Nanobody substitutions against a DUF3168 protein

A proline set in a beta strand is the most distinctive residue of this site on the DUF3168 domain-containing protein from Sphingosinicellaceae. The strands there also offer a mix of hydrophobic, polar and charged side chains. All structures and binding outcomes described here come from computation, and none has been measured.

Target sequence: MSASLAVQQALVAALGGVPGVTGVYDGPALDAAAPYLVIGPDLMGDAGHKSGAAHEHRVAVTAWDERPGVARLKQLLGAVEAAVAGLSGEWAGHRIISARLLRQSLGNPQDGWRPGLIELRIVTEAI

Starting nanobody: QVQLVESGGGLVQPGGSLRLSCAASGRTSVFNSNFWMAWFRQAPGQGLEAVATISGGGGNTYYADSVKGRFTISRDNSKNTLYLQMNSLRAEDTAVYYCAAVDFGPNFGFYWGQGTLVTVSS

The two are predicted to dock like this:
Amino acid sequence: MSASLAVQQALVAALGGVPGVTGVYDGPALDAAAPYLVIGPDLMGDAGHKSGAAHEHRVAVTAWDERPGVARLKQLLGAVEAAVAGLSGEWAGHRIISARLLRQSLGNPQDGWRPGLIELRIVTEAI
Amino acid sequence: QVQLVESGGGLVQPGGSLRLSCAASGRTSVFNSNFWMAWFRQAPGQGLEAVATISGGGGNTYYADSVKGRFTISRDNSKNTLYLQMNSLRAEDTAVYYCAAVDFGPNFGFYWGQGTLVTVSS
Repeated sequence: MSASLAVQQALVAALGGVPGVTGVYDGPALDAAAPYLVIGPDLMGDAGHKSGAAHEHRVAVTAWDERPGVARLKQLLGAVEAAVAGLSGEWAGHRIISARLLRQSLGNPQDGWRPGLIELRIVTEAI
Repeated sequence: QVQLVESGGGLVQPGGSLRLSCAASGRTSVFNSNFWMAWFRQAPGQGLEAVATISGGGGNTYYADSVKGRFTISRDNSKNTLYLQMNSLRAEDTAVYYCAAVDFGPNFGFYWGQGTLVTVSS
């Protein structure tokens, strides 16, 4: 069982409670309606534990919206931040030690869509 | 904007080696400190598994326990290409391998390749 699966399961559960989205996707979101959330690739690294039991995860969650203004997107980013602040527990044989927001930002528009980014640092430890 | 194209998959016997490549195109300066890259794989009936990760500019790498010591991730910024050297291949390494990238810069995006099939069989 992988630490990355644990993080994915925890994020899906937490983001499933975010109101006002059409869906939460853990891979490419084809034909999704605005607004929606995508869990990005888990960019793992060692968390400095000698045995290799702890892992650092850099994960971005993206909110996508089609509106010309940014108010809804900013509200969604705030809701995502609140949802991920409580990440904890044991998932797929790993314990979430911490989850921390690294950065929140708005990206450039792309073909009428605008992304909002929440970048996370999550630390897990094998049970 | 950025397109990722994998190559190098194929049929190989157990114990053999393959080198996967992932060429990035669309922006010539994509390989910078904001551009993190990874290999994922999906075996039949399984979810995506993170295989290896390489940081944009920090030189940090990660390997799944199942491949540690056998696989090596590397990148060549002059060629905008990510590599996965796969040695001592086993039947359980059979999967579609995907190149992925996250651009953390102002043109933020997630990018996925179409995948390349690796089959390890006698």

The first candidate, Phe108→Asn in the binder's CDR3 loop, scores below the starting design. An aromatic ring gives way to a small amide, but neither design is placed reliably on the target, so contacts cannot explain the drop. The substitution is not kept.

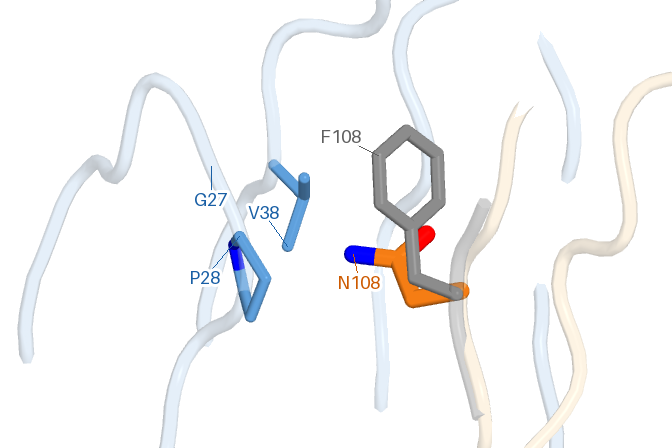
Binder Phe108→Asn near target Gly27, Pro28 and Val38, with the old binder laid onto the new pose, the old side chain gray, the new one orange and target residues blue. Throughout, dashed lines are the polar contacts of just the one model drawn; the discussion ignores those that don't recur across predictions.

Phe104→Asp, also in CDR3, is computed to be unfavorable. Trading this ring for a negative charge leaves the binding mode unresolved, and the starting design stands.

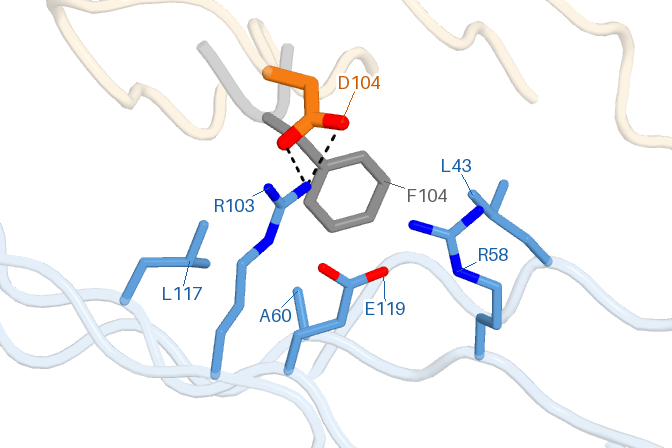
Binder Phe104→Asp with target Leu43, Arg58, Arg103 and Glu119.

Combining Phe104→Asp and Phe108→Asn with Phe110→Pro gives a candidate that scores far above the start and becomes the best design so far. A defined pose emerges, in which binder Asp104 forms a salt bridge with target Arg58 and binder Pro110 rests against the target's strand proline, Pro41. Binder Asn108 makes no lasting contact. Charge pairing and ring packing both suit this surface, but the gain belongs to the set, since the first two substitutions are unfavorable separately and Pro110 is not tested alone.

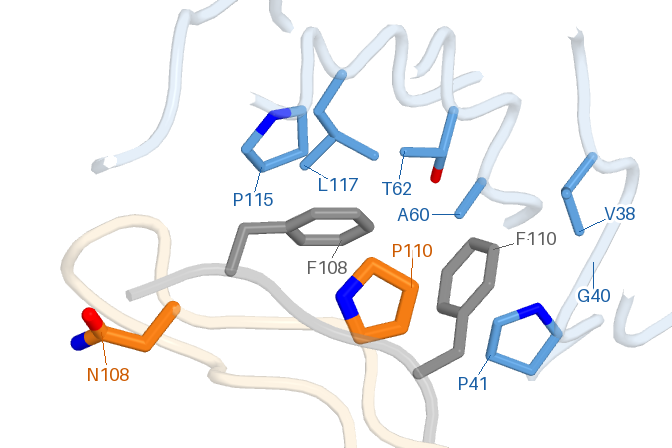
Binder Phe110→Pro and Phe108→Asn with target Pro41, Thr62, Pro115 and Leu117.

Ala38→Thr in CDR1 scores far below that design. The alanine just grazes target Leu43, and with threonine the binder has no dependable placement. There may be too little room for a branched side chain, so alanine stays.

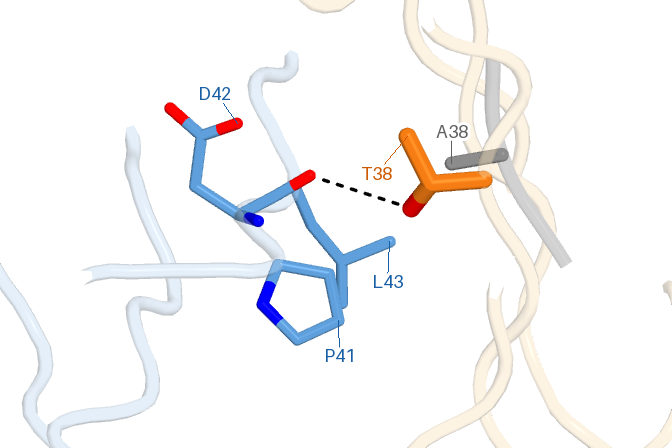
Binder Ala38→Thr beside target Pro41, Asp42 and Leu43.

In CDR3, Pro106→Gln is computed to be favorable and is carried forward. Both residues only brush target Arg103, while binder framework residue Leu48 gains packing against target Gly27. The local contacts explain little, though releasing proline's backbone constraint may help the loop settle.

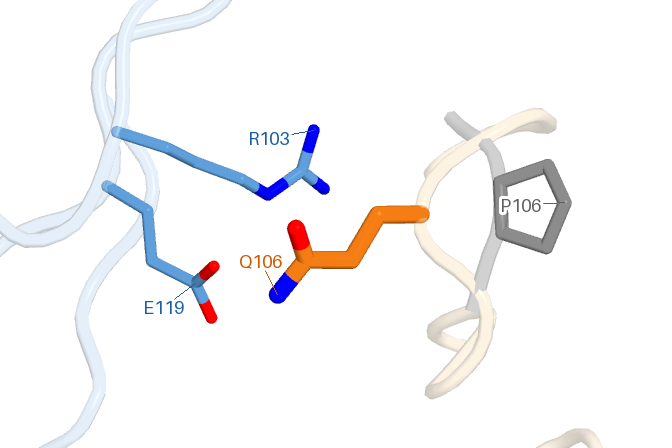
Binder Pro106→Gln near target Arg103 and Glu119.

A candidate with Met37→Leu in CDR1 and Asn108→His and Pro110→His in CDR3 scores far below the best design so far. The pose becomes uncertain, and the set is dropped. Of the replaced residues, only Pro110 has a steady target contact, with Pro41. Losing it is a plausible cause, but the three effects cannot be separated.

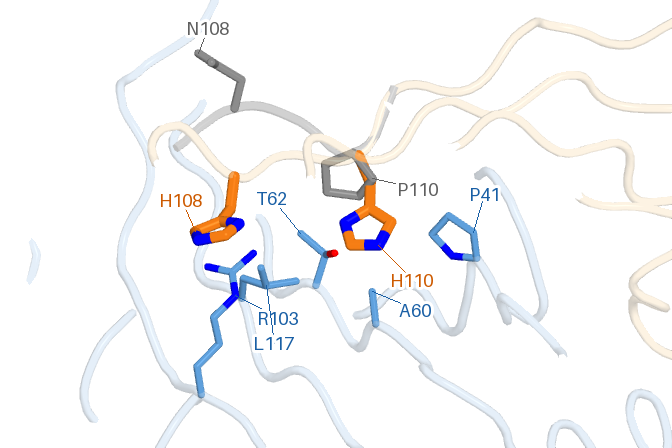
Binder Pro110→His and Asn108→His, laid onto the earlier design's pose, with target Pro41, Thr62, Arg103 and Leu117.

With Gly105→Glu in CDR3, the binder scores above the best design so far and replaces it. Neither residue holds a contact with the target, but the neighbors gain. Binder Asp104 adds a salt bridge and a backbone hydrogen bond to target Arg103, and binder Gln106 packs against target Leu117. Meanwhile, a hydrogen bond from framework Gln42 to the backbone of target Asp26 is lost. Replacing the flexible glycine may steady the loop in a shape that fits the strands.

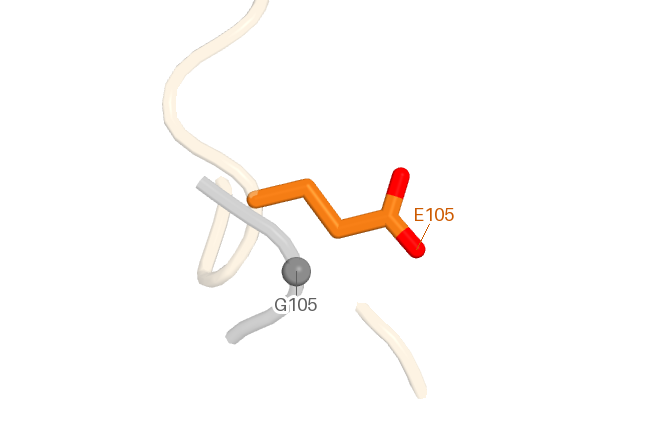
Binder Gly105→Glu, with no target residue close enough to be drawn.

Together, the CDR3 substitutions Asp104→Glu, Gln106→Asn and Tyr111→Gly are computed to be strongly unfavorable and are discarded. The pose shifts. Glu104 lacks the salt bridges to target Arg58 and Arg103 and merely skims target Glu56. Asn106 keeps neither the glutamine's hydrogen bonds to target Arg103 and Ser105 nor its packing, and position 111 trades a faint contact with target Gln110 for one with Arg103. Binder Asn107 also loses its bonds to target Asn108, and binder Pro110 leaves target Thr62. Side-chain length may matter at 104 and 106, although the new glycine could equally have loosened the loop.

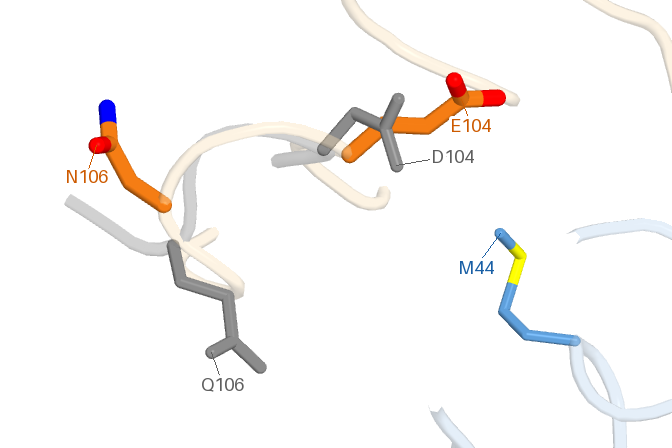
Binder Gln106→Asn and Asp104→Glu with target Met44, the old binder laid onto the new pose.

Asn107→Ser in CDR3 scores about level with the best design so far and is not adopted. The backbone-to-backbone hydrogen bond with target Asn108 survives, another bond to that residue goes, and binder Gln1 gains packing against target Asp111. This position probably works mainly through its backbone.

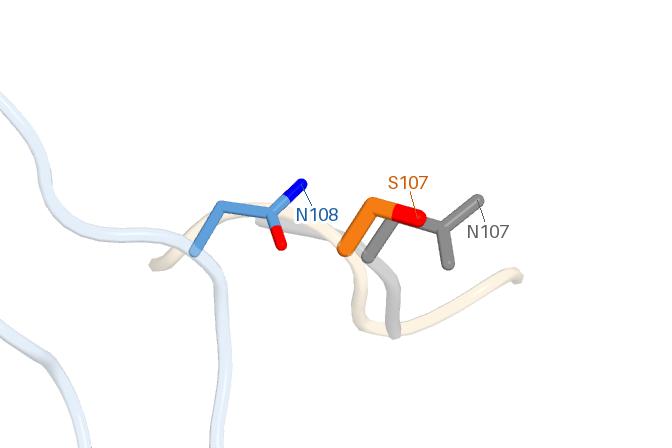
Binder Asn107→Ser beside target Asn108.

Arg27→Tyr in CDR1 is computed to be roughly neutral, so arginine remains. Neither side chain engages the target consistently. Binder Gln1 again picks up target Asp111, without evident benefit.

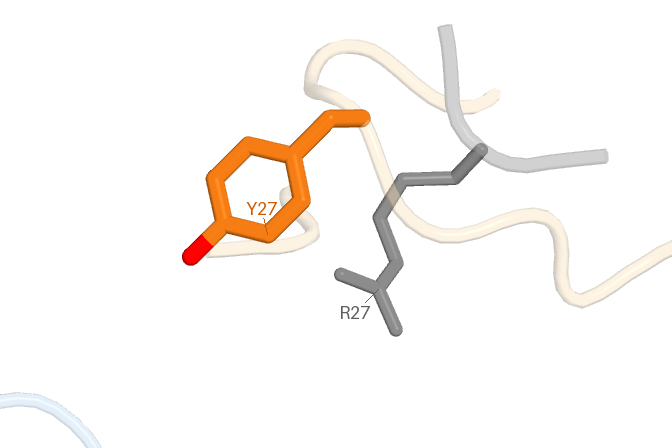
Binder Arg27→Tyr, the old binder laid onto the new pose, with no target residue near enough to show.

The reversion Gln106→Pro scores below the best design so far, and glutamine is retained. Glutamine hydrogen-bonds to target Arg103 and Ser105 and lies against Arg103 and Leu117, whereas proline offers only a backbone hydrogen bond to Ser105. Binder Asp104 also loses its salt bridge to target Arg103, and binder Asn107 loses a bond to target Asn108. As in the forward substitution, the longer, more flexible polar residue seems to suit the loop better.

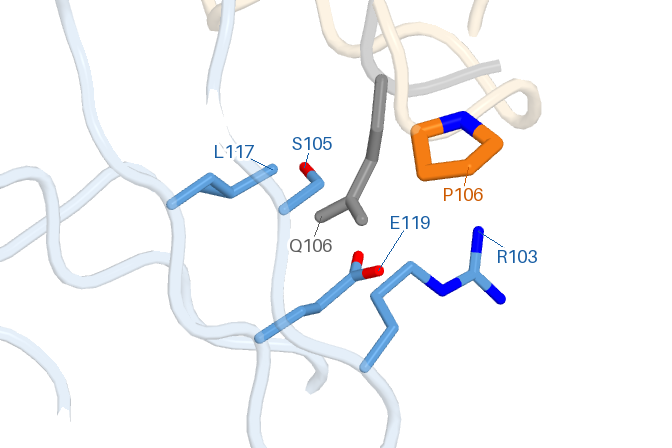
Binder Gln106→Pro with target Arg103, Ser105, Leu117 and Glu119.

Gly109→Ala in CDR3 is computed to be highly unfavorable. The glycine lightly touches target Trp64, Pro115 and Leu117, and adding a methyl group leaves no reliable pose. Space may be tight, or the loop may need backbone angles that glycine adopts most easily. Glycine stays.

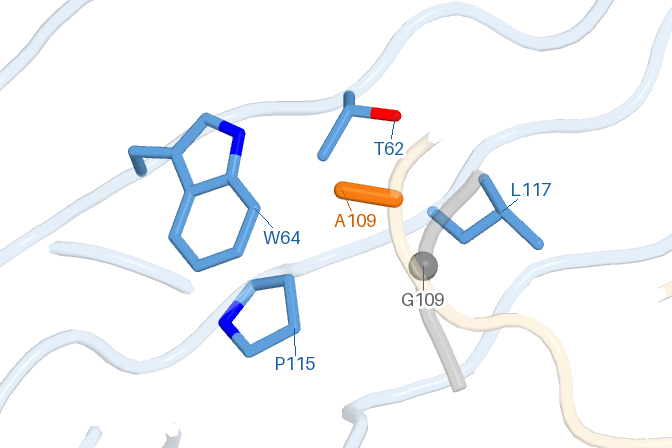
Binder Gly109→Ala among target Thr62, Trp64, Pro115 and Leu117.

Making Gln106→Pro, Asn108→Phe and Pro110→His at once yields a candidate that scores far below the best design so far. It has no settled placement and is set aside. The substitutions remove the hydrogen-bonding glutamine, an asparagine in slight contact with target Asn108 and Leu117, and the proline that sits on target Pro41 and Thr62. Proline at 106 is unfavorable alone, so the larger drop suggests a further cost from one or both of the others.

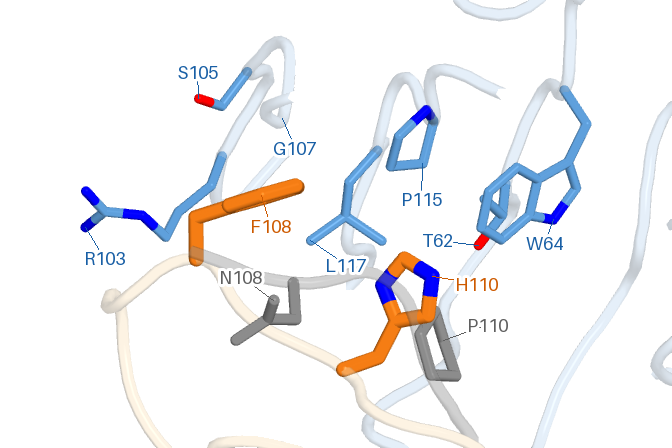
Binder Pro110→His and Asn108→Phe with target Thr62, Trp64, Pro115 and Leu117.

Arg27→Lys scores about the same as the best design so far and is not kept. Lysine preserves the positive charge and likewise finds no steady partner on the target, which suggests a tolerant CDR1 position.

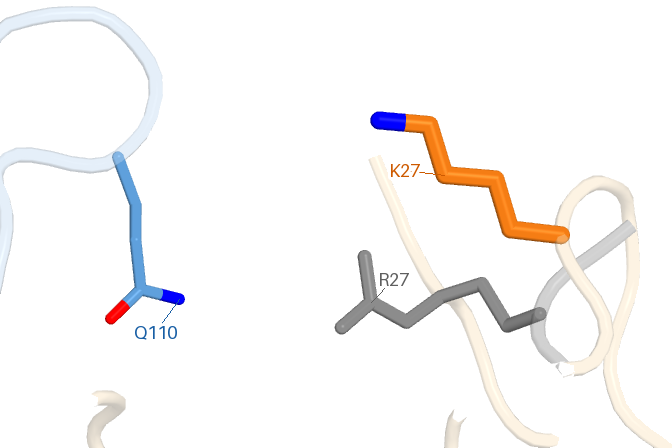
Binder Arg27→Lys near target Gln110.

In CDR2, Thr53→Pro is computed to be very unfavorable and is rejected. Threonine packs against target Leu43, while the proline variant cannot be placed with confidence. Proline lacks a backbone NH and may distort the strand that presents this contact.

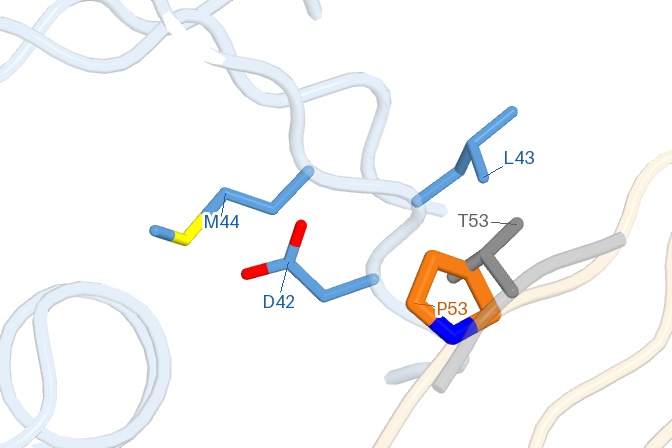
Binder Thr53→Pro beside target Asp42, Leu43 and Met44.

The best design overall carries Phe104→Asp, Gly105→Glu, Pro106→Gln, Phe108→Asn and Phe110→Pro, all in CDR3. It scores far above the start, and its interface is predicted with moderate confidence.

Final nanobody: QVQLVESGGGLVQPGGSLRLSCAASGRTSVFNSNFWMAWFRQAPGQGLEAVATISGGGGNTYYADSVKGRFTISRDNSKNTLYLQMNSLRAEDTAVYYCAAVDDEQNNGPYWGQGTLVTVSS

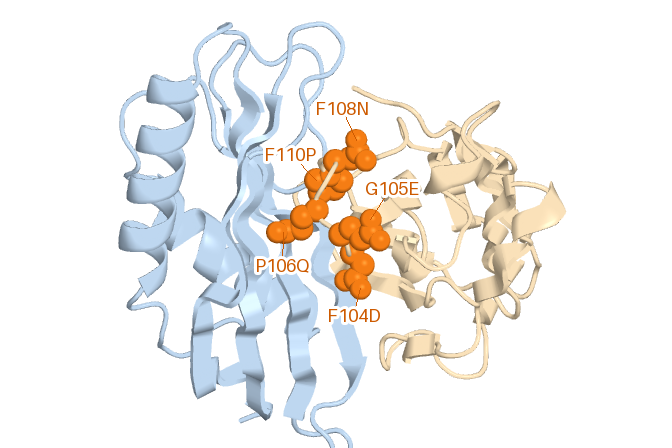
The final complex, with the target pale blue, the binder pale orange and the side chains that differ from the start as orange spheres.

Against this target, the predictions favor a CDR3 with polar and compact residues in place of its phenylalanines at 104, 108 and 110, changed together. Binder Asp104 supplies a short acidic side chain for target Arg58 and Arg103, and binder Gln106 a long amide for target Arg103, Ser105 and Leu117. Between them, glutamate is preferred to glycine, apparently for an indirect reason. Binder position 107 bonds through its backbone to target Asn108 and accepts asparagine or serine. Glycine is favored at 109, and proline at 110 fits against target Pro41 and Thr62.

The modelled interface also rests on unchanged, mostly hydrophobic binder residues. Trp36, Thr53 and Val102 cover target Leu43, while binder Phe40, Ala100, Val102 and Trp112 surround target Pro41. Binder Tyr62 lies on target Met44, and binder Leu48 on target Gln8 and Asp26. On the binder, position 27 tolerates tyrosine or lysine, but the predictions argue against threonine at 38, alanine at 109, proline at 53 or 106, and combinations that give up Asp104 or Pro110.